Designing a minibinder against a WYL domain-containing protein

The target is a WYL domain-containing protein, or possibly one domain of it: MKILAEPIDAIVKFKGKEKPIPYKFRYSDAYGRLQEVRVDRILFCDEIKIAGIRALVYRCQSIVNGVEKLYELKYIVPECRWELYKM

The starting design is a 91-residue minibinder: NPEEEEEQEEYERFRRRMYDFLERLREELREKSPREIRRLARLYLEVVEEVFEDKFEYYRRNPRVLRQLRRLQREITREIRRIEREALRRQ

Predicted structure:
Amino acid sequence: MKILAEPIDAIVKFKGKEKPIPYKFRYSDAYGRLQEVRVDRILFCDEIKIAGIRALVYRCQSIVNGVEKLYELKYIVPECRWELYKM
Amino acid sequence: NPEEEEEQEEYERFRRRMYDFLERLREELREKSPREIRRLARLYLEVVEEVFEDKFEYYRRNPRVLRQLRRLQREITREIRRIEREALRRQ
């Protein structure tokens, strides 16, 4: 996978104190077009700390335009923001 | 060293999450066809390989954690294959 670290807009469910569950997001592809991706499967969720900043890492799978895509979403906890980190 | 001890604690939490993942995998495979069981097992083996590659880089300066990660990767890989065989046997 290639590191993109693209800021994204995401639709996310917060259920009490549980980890957020991303449902859908939008990113800009190599041609500058907005792509909307439904999160079909969350394969694994991990926690990391980078320079003292807590982040949640979601390894996901989706079918995008008939093609299986593996990707990584990152939630930067103190900033309450999402990145498409690797694809 | 305090940084290395914090990293050991992070590793211990990661180890627990890996075993929680294995339990979820067992549950997920119960209702799957043999074709889906084989496909998902392959997919998760690929994901595990990538997860551990990132962990090796993250902990590159901590030999104690790196040794534990190498052992854990072998354990998790073996368990995924074992879970696959068990699920296929029940079909």

The site lies mostly on the target's strands, where hydrophobic Leu43, Phe44 and Leu70 sit among charged residues, including Arg41, Asp46, Arg59 and Lys86. The binder covers it with helices 1 and 2. All structures and binding outcomes here are computed, not measured.

1. D54S with K55S is predicted to impair binding severely. In the starting design, these helix 2 residues form salt bridges, Asp54 with target Arg59 and Lys86, and Lys55 with target Asp46. The variant cannot be placed reliably on the target, plausibly because short, neutral serines cannot replace those charge pairs.

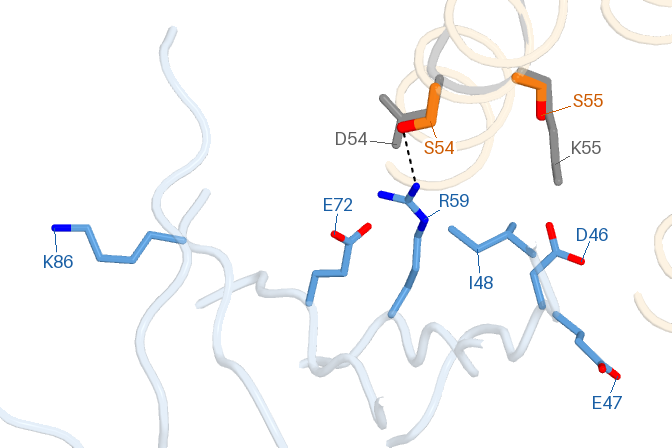
D54S and K55S near target Asp46, Arg59 and Lys86, with old side chains gray, new ones orange and target residues blue. Each close-up shows one of several predicted models, with close polar atoms joined by dashes; only those that persist from model to model count as bonds in the text.

2. The E28D, K55N variant is set against the starting design, and its predicted binding is inferior. On helix 1, Asp28 preserves the salt bridge to target Arg41, while on helix 2, Asn55 offers target Asp46 only a hydrogen bond. The lost charge is a likely cost, although neither edit is tested alone and nearby contacts also shift.

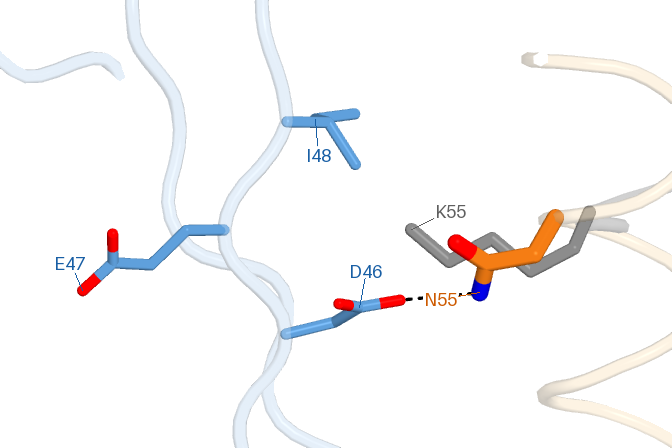
K55N beside target Asp46, Glu47 and Ile48.

3. With V51G and K55M, the modelled complex seems much more loosely bound. Binder Val51 originally rests against target Phe44 and Arg59. Glycine removes that side chain and tends to destabilize helices, while methionine cannot replace the salt bridge to target Asp46. Either could matter, but there is no dependable structure to inspect.

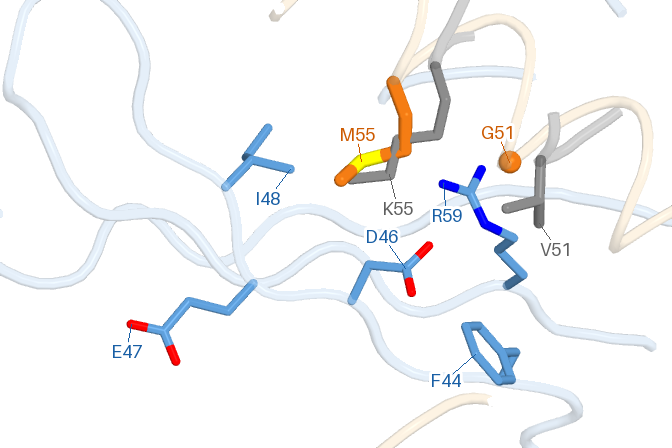
V51G and K55M near target Phe44, Asp46 and Arg59.

4. R17S with L40V is expected to make no real difference to binding. Binder position 17 trades a salt bridge with target Asp46 for packing against Phe44, and the shorter binder Val40 only grazes target Arg41, where leucine packed. New contacts, from binder Glu50 to target Met1 and binder Tyr58 to target Ile48, may compensate. The edits are not kept.

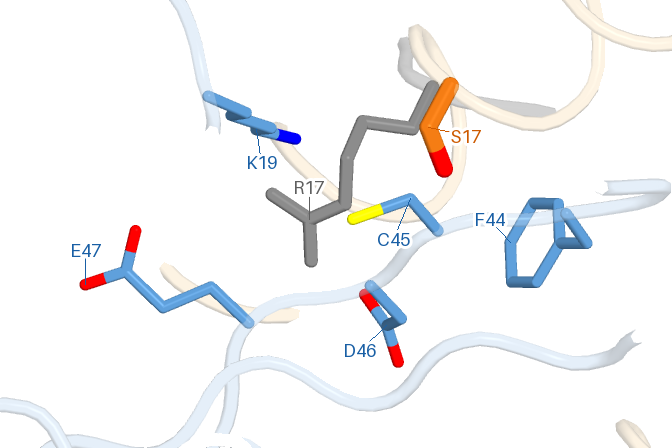
R17S near target Phe44 and Asp46.

5. Set against the starting design, the D54W, Y58Q variant is predicted to bind less well. Tryptophan removes the charge that pairs with target Arg59 and Lys86. Glutamine replaces a tyrosine that lies against target Lys49 and hydrogen-bonds to its backbone. The new arrangement is uncertain, and either loss could be responsible.

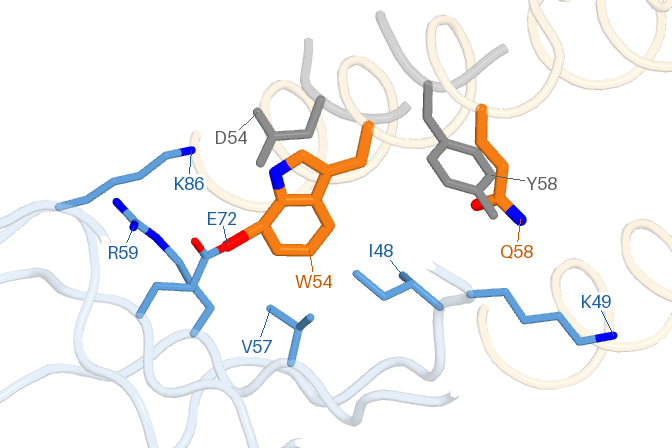
D54W and Y58Q near target Lys49, Arg59 and Lys86.

6. With K32R, the modelled complex seems more tightly bound. This binder loop residue sits near the like charge of target Arg41 both before and after, so its own contacts do not explain the gain. Elsewhere, binder Arg17 and Phe21 gain packing against target Phe44 and Leu43, respectively, while other packing is lost. This becomes the best design so far.

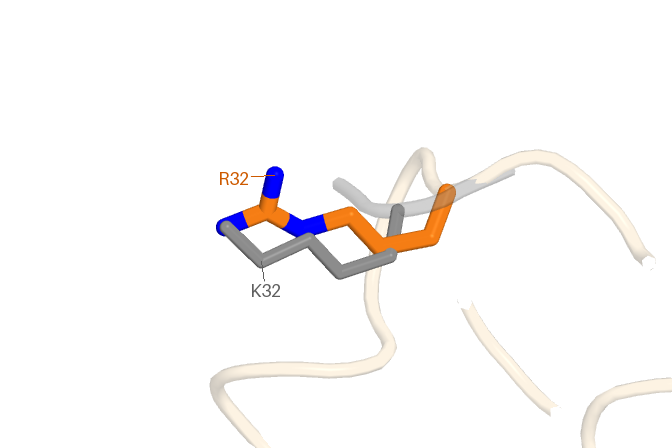
K32R, with no target residue near enough to be drawn.

7. Adding R17W and L43Y is predicted to impair binding greatly. Binder Arg17 had paired with target Asp46, and the binder's Leu43 had nestled against the target's Leu43 and Leu70. No trustworthy placement emerges. Since variant 4 tolerates losing the arginine, crowding by the new aromatic rings is a likelier explanation than lost charge alone.

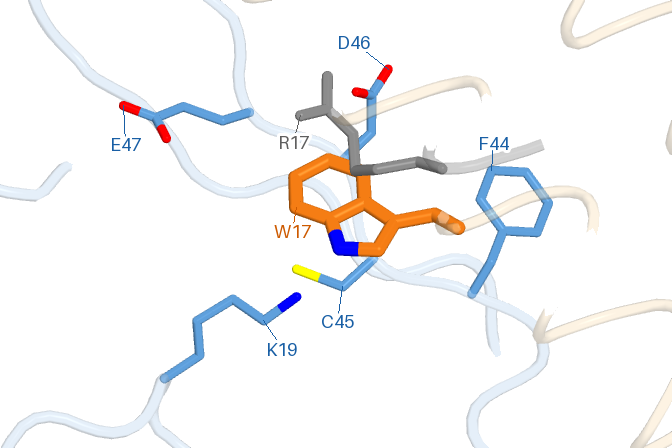
R17W near target Lys19, Phe44 and Asp46.

8. The E46D variant is compared with the best design so far, and its computed binding is inferior. Glu46 on helix 2 touches target Leu70, whereas aspartate makes no lasting contact. The packing recently gained by binder Arg17 and Phe21 also disappears. With charge unchanged, shorter reach or aspartate's lower helix propensity may be the cause.

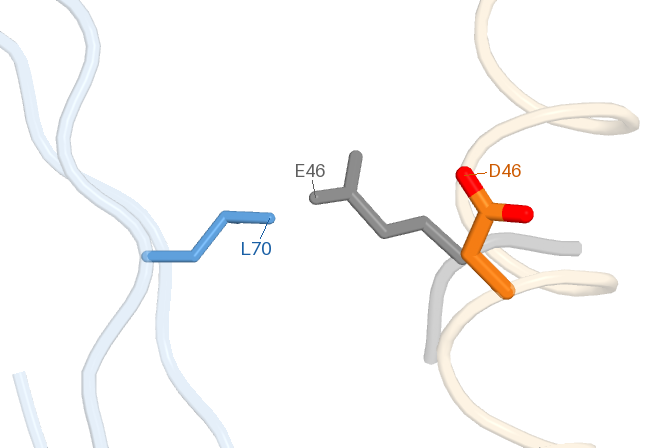
E46D beside target Leu70.

9. With F14R and L43V, the predicted complex seems far more loosely bound. Binder Phe14 had covered target Phe44, and binder Leu43 had met target Leu43 and Leu70. The new contacts cannot be resolved, but adding a charge on helix 1 and shortening a side chain on helix 2 could weaken both parts of this hydrophobic cover.

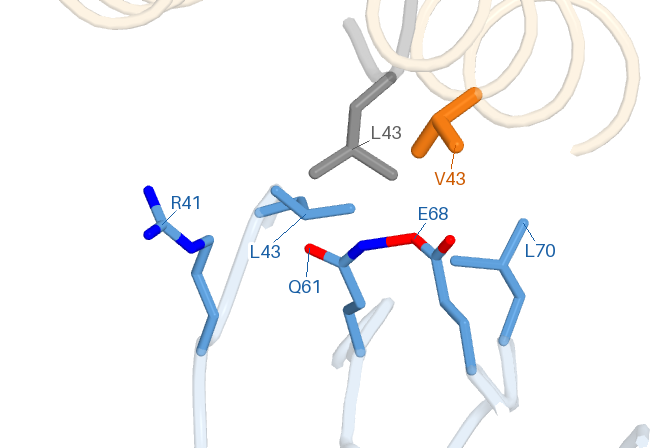
The binder's L43V edit near target Leu43, Gln61 and Leu70.

10. F21M with V51S is predicted to improve binding. Binder Met21 keeps the contact with target Phe44 but gives up the one with target Leu43. Binder Ser51 hydrogen-bonds to target Arg59 in place of valine's packing, and binder Val47 now settles against target Phe44 and Arg59. A small polar group may suit the arginine's neighborhood, though the credit cannot be divided. Both edits join K32R in the best design so far.

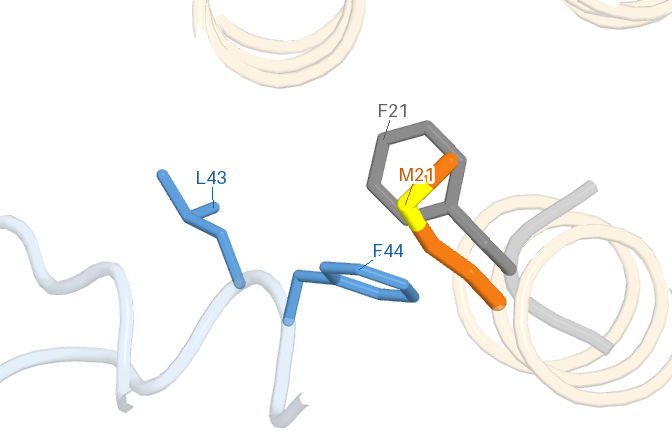
F21M beside target Leu43 and Phe44.

11. The E46V variant is set against this new design, and its predicted binding is indistinguishable. Valine touches target Leu70 as glutamate does. Together with E46D, this suggests that the contact matters more than a negative charge at binder position 46. Glutamate is retained.

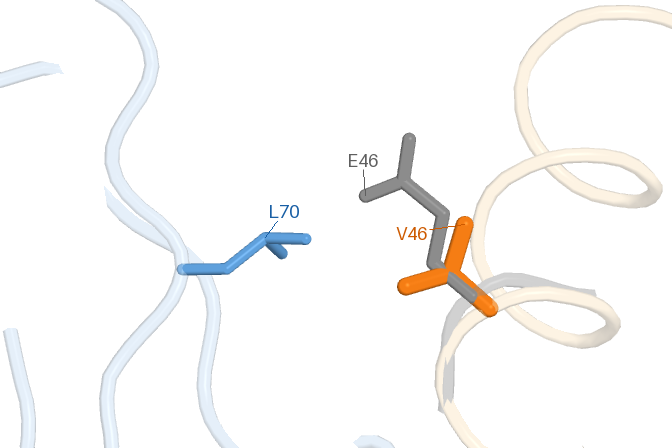
E46V beside target Leu70.

12. With L43D and Y44P, the modelled complex seems much less tightly bound. Binder Asp43 gains a salt bridge to target Arg41, but loses target Leu70 and sits near the like charge of target Glu68. Binder Pro44 loses tyrosine's contact with target Leu43 and may distort helix 2. These costs appear to outweigh the new charge pair.

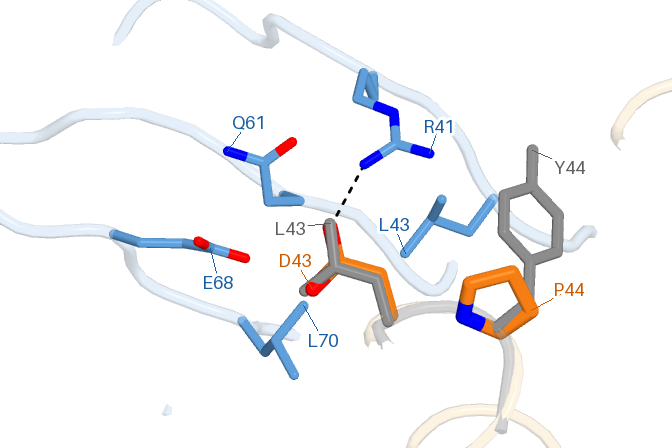
The binder's L43D and Y44P edits near target Arg41, Leu43, Glu68 and Leu70.

13. M18E with D54E is expected to weaken binding sharply. The first edit puts a charge where binder Met18 lay against target Phe44. The second lengthens the acid that pairs with target Arg59 and Lys86. Burying a charge and disturbing salt bridge geometry are both plausible penalties, but the complex is too uncertain to show either.

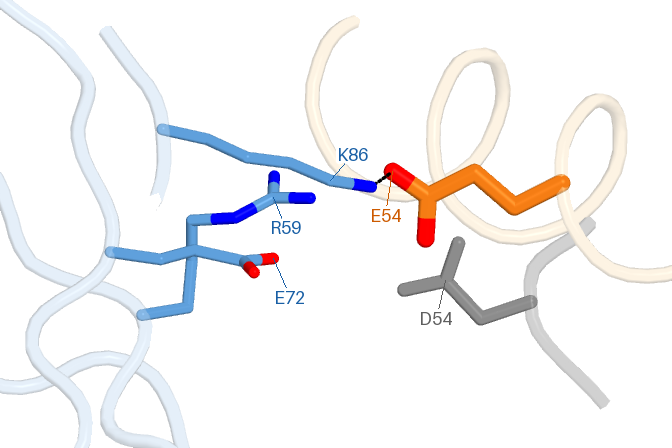
D54E near target Arg59, Glu72 and Lys86.

14. The F14H variant is set against the best design so far, and its predicted binding is far inferior. Binder Phe14 presses against target Phe44 and Asp46, whereas histidine merely brushes Asp46. Binder Arg17 and Lys55 lose their salt bridges to that aspartate, and binder Ser51 redirects its hydrogen bond to it from target Arg59. The hydrophobic ring thus seems to support the surrounding polar network.

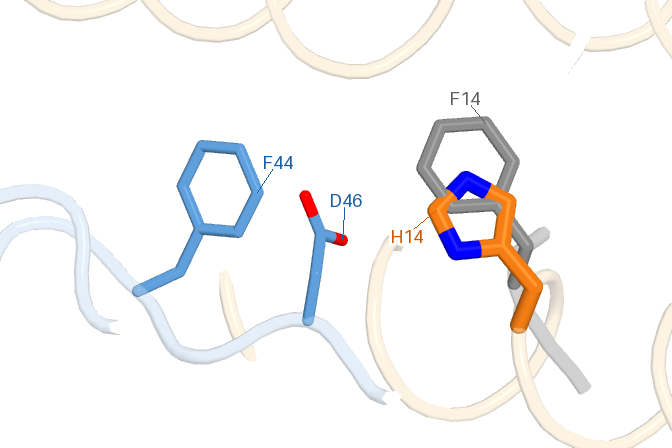
F14H beside target Phe44 and Asp46.

15. With K55F, the computed complex seems far more loosely bound. The new ring lies against target Asp46 and Ile48, but Asp46 loses its salt bridges to binder positions 55 and 17. Binder Tyr58 gains packing yet loses its hydrogen bond to the backbone of target Lys49. Extra hydrophobic contact apparently cannot make up for leaving the aspartate without positive partners.

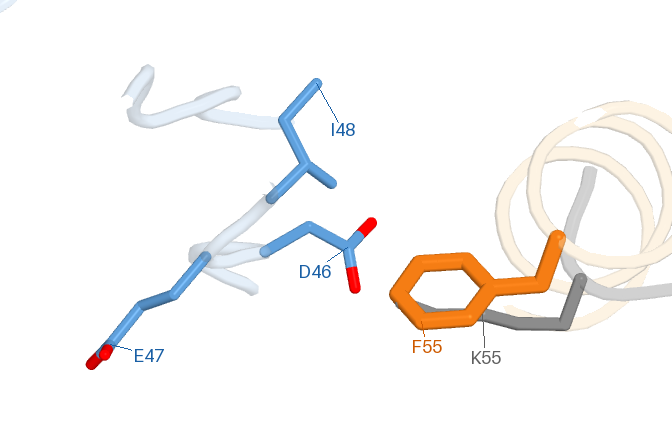
K55F beside target Asp46 and Ile48.

16. R13G with R24Q is predicted to strengthen binding. Binder position 13 has no persistent target contact before or after. Binder Arg24 only skims target Leu43 and Phe44, whereas Gln24 hydrogen-bonds to the backbone of target Ile42 and Leu43. An amide can both donate and accept hydrogen bonds, which suits exposed strand backbone. This is the likelier source of the gain, although R13G may contribute. Both edits are kept.

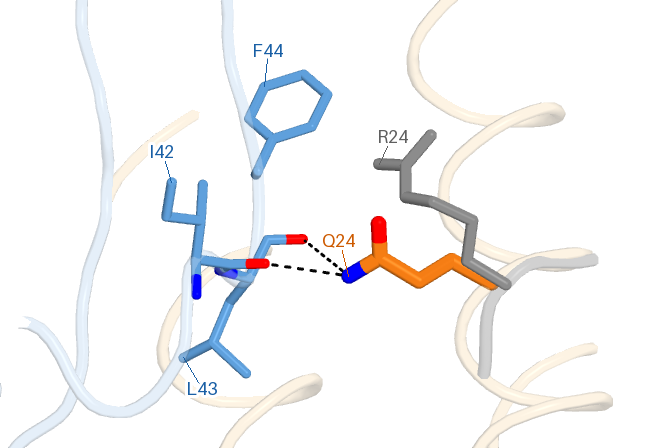
R24Q beside target Ile42, Leu43 and Phe44.

The best design overall carries R13G, F21M, R24Q, K32R and V51S, has a confidently modelled interface, and is predicted to bind far better than the start: NPEEEEEQEEYEGFRRRMYDMLEQLREELRERSPREIRRLARLYLEVVEESFEDKFEYYRRNPRVLRQLRRLQREITREIRRIEREALRRQ

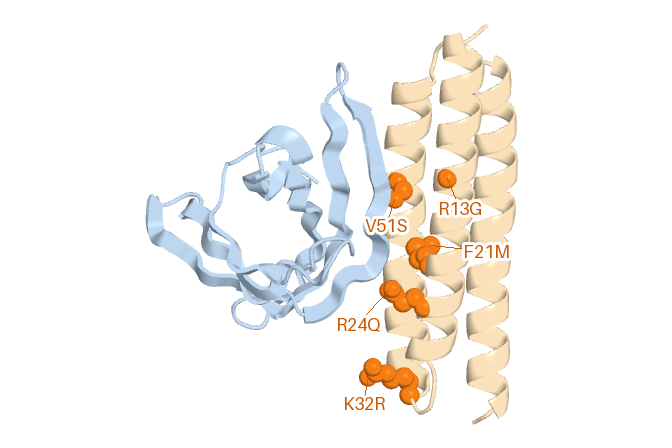
The final complex, with the target pale blue, the binder pale orange and side chains that differ from the start as orange spheres.

For this target, the predictions favor a hydrophobic center bordered by matched polar groups. Binder Phe14, Met18 and Met21 cover target Phe44, with the clearest evidence for phenylalanine at 14. Binder Leu43, Tyr44 and Val47 cover the patch around target Leu43 and Leu70, helped by glutamate or valine at binder position 46.

Around that center, they favor binder Lys55 against target Asp46 and, on evidence from paired edits, binder Asp54 against target Arg59 and Lys86, binder Ser51 toward target Arg59, and binder Gln24 along the target's backbone. Arginine is preferred to lysine at binder position 32, for unclear reasons. The predictions argue against removing the charge at binder position 55 or shortening binder Glu46 to aspartate. Less directly, they also disfavor new charges in the hydrophobic center, bulky rings at binder positions 17 and 43 together, and proline within helix 2.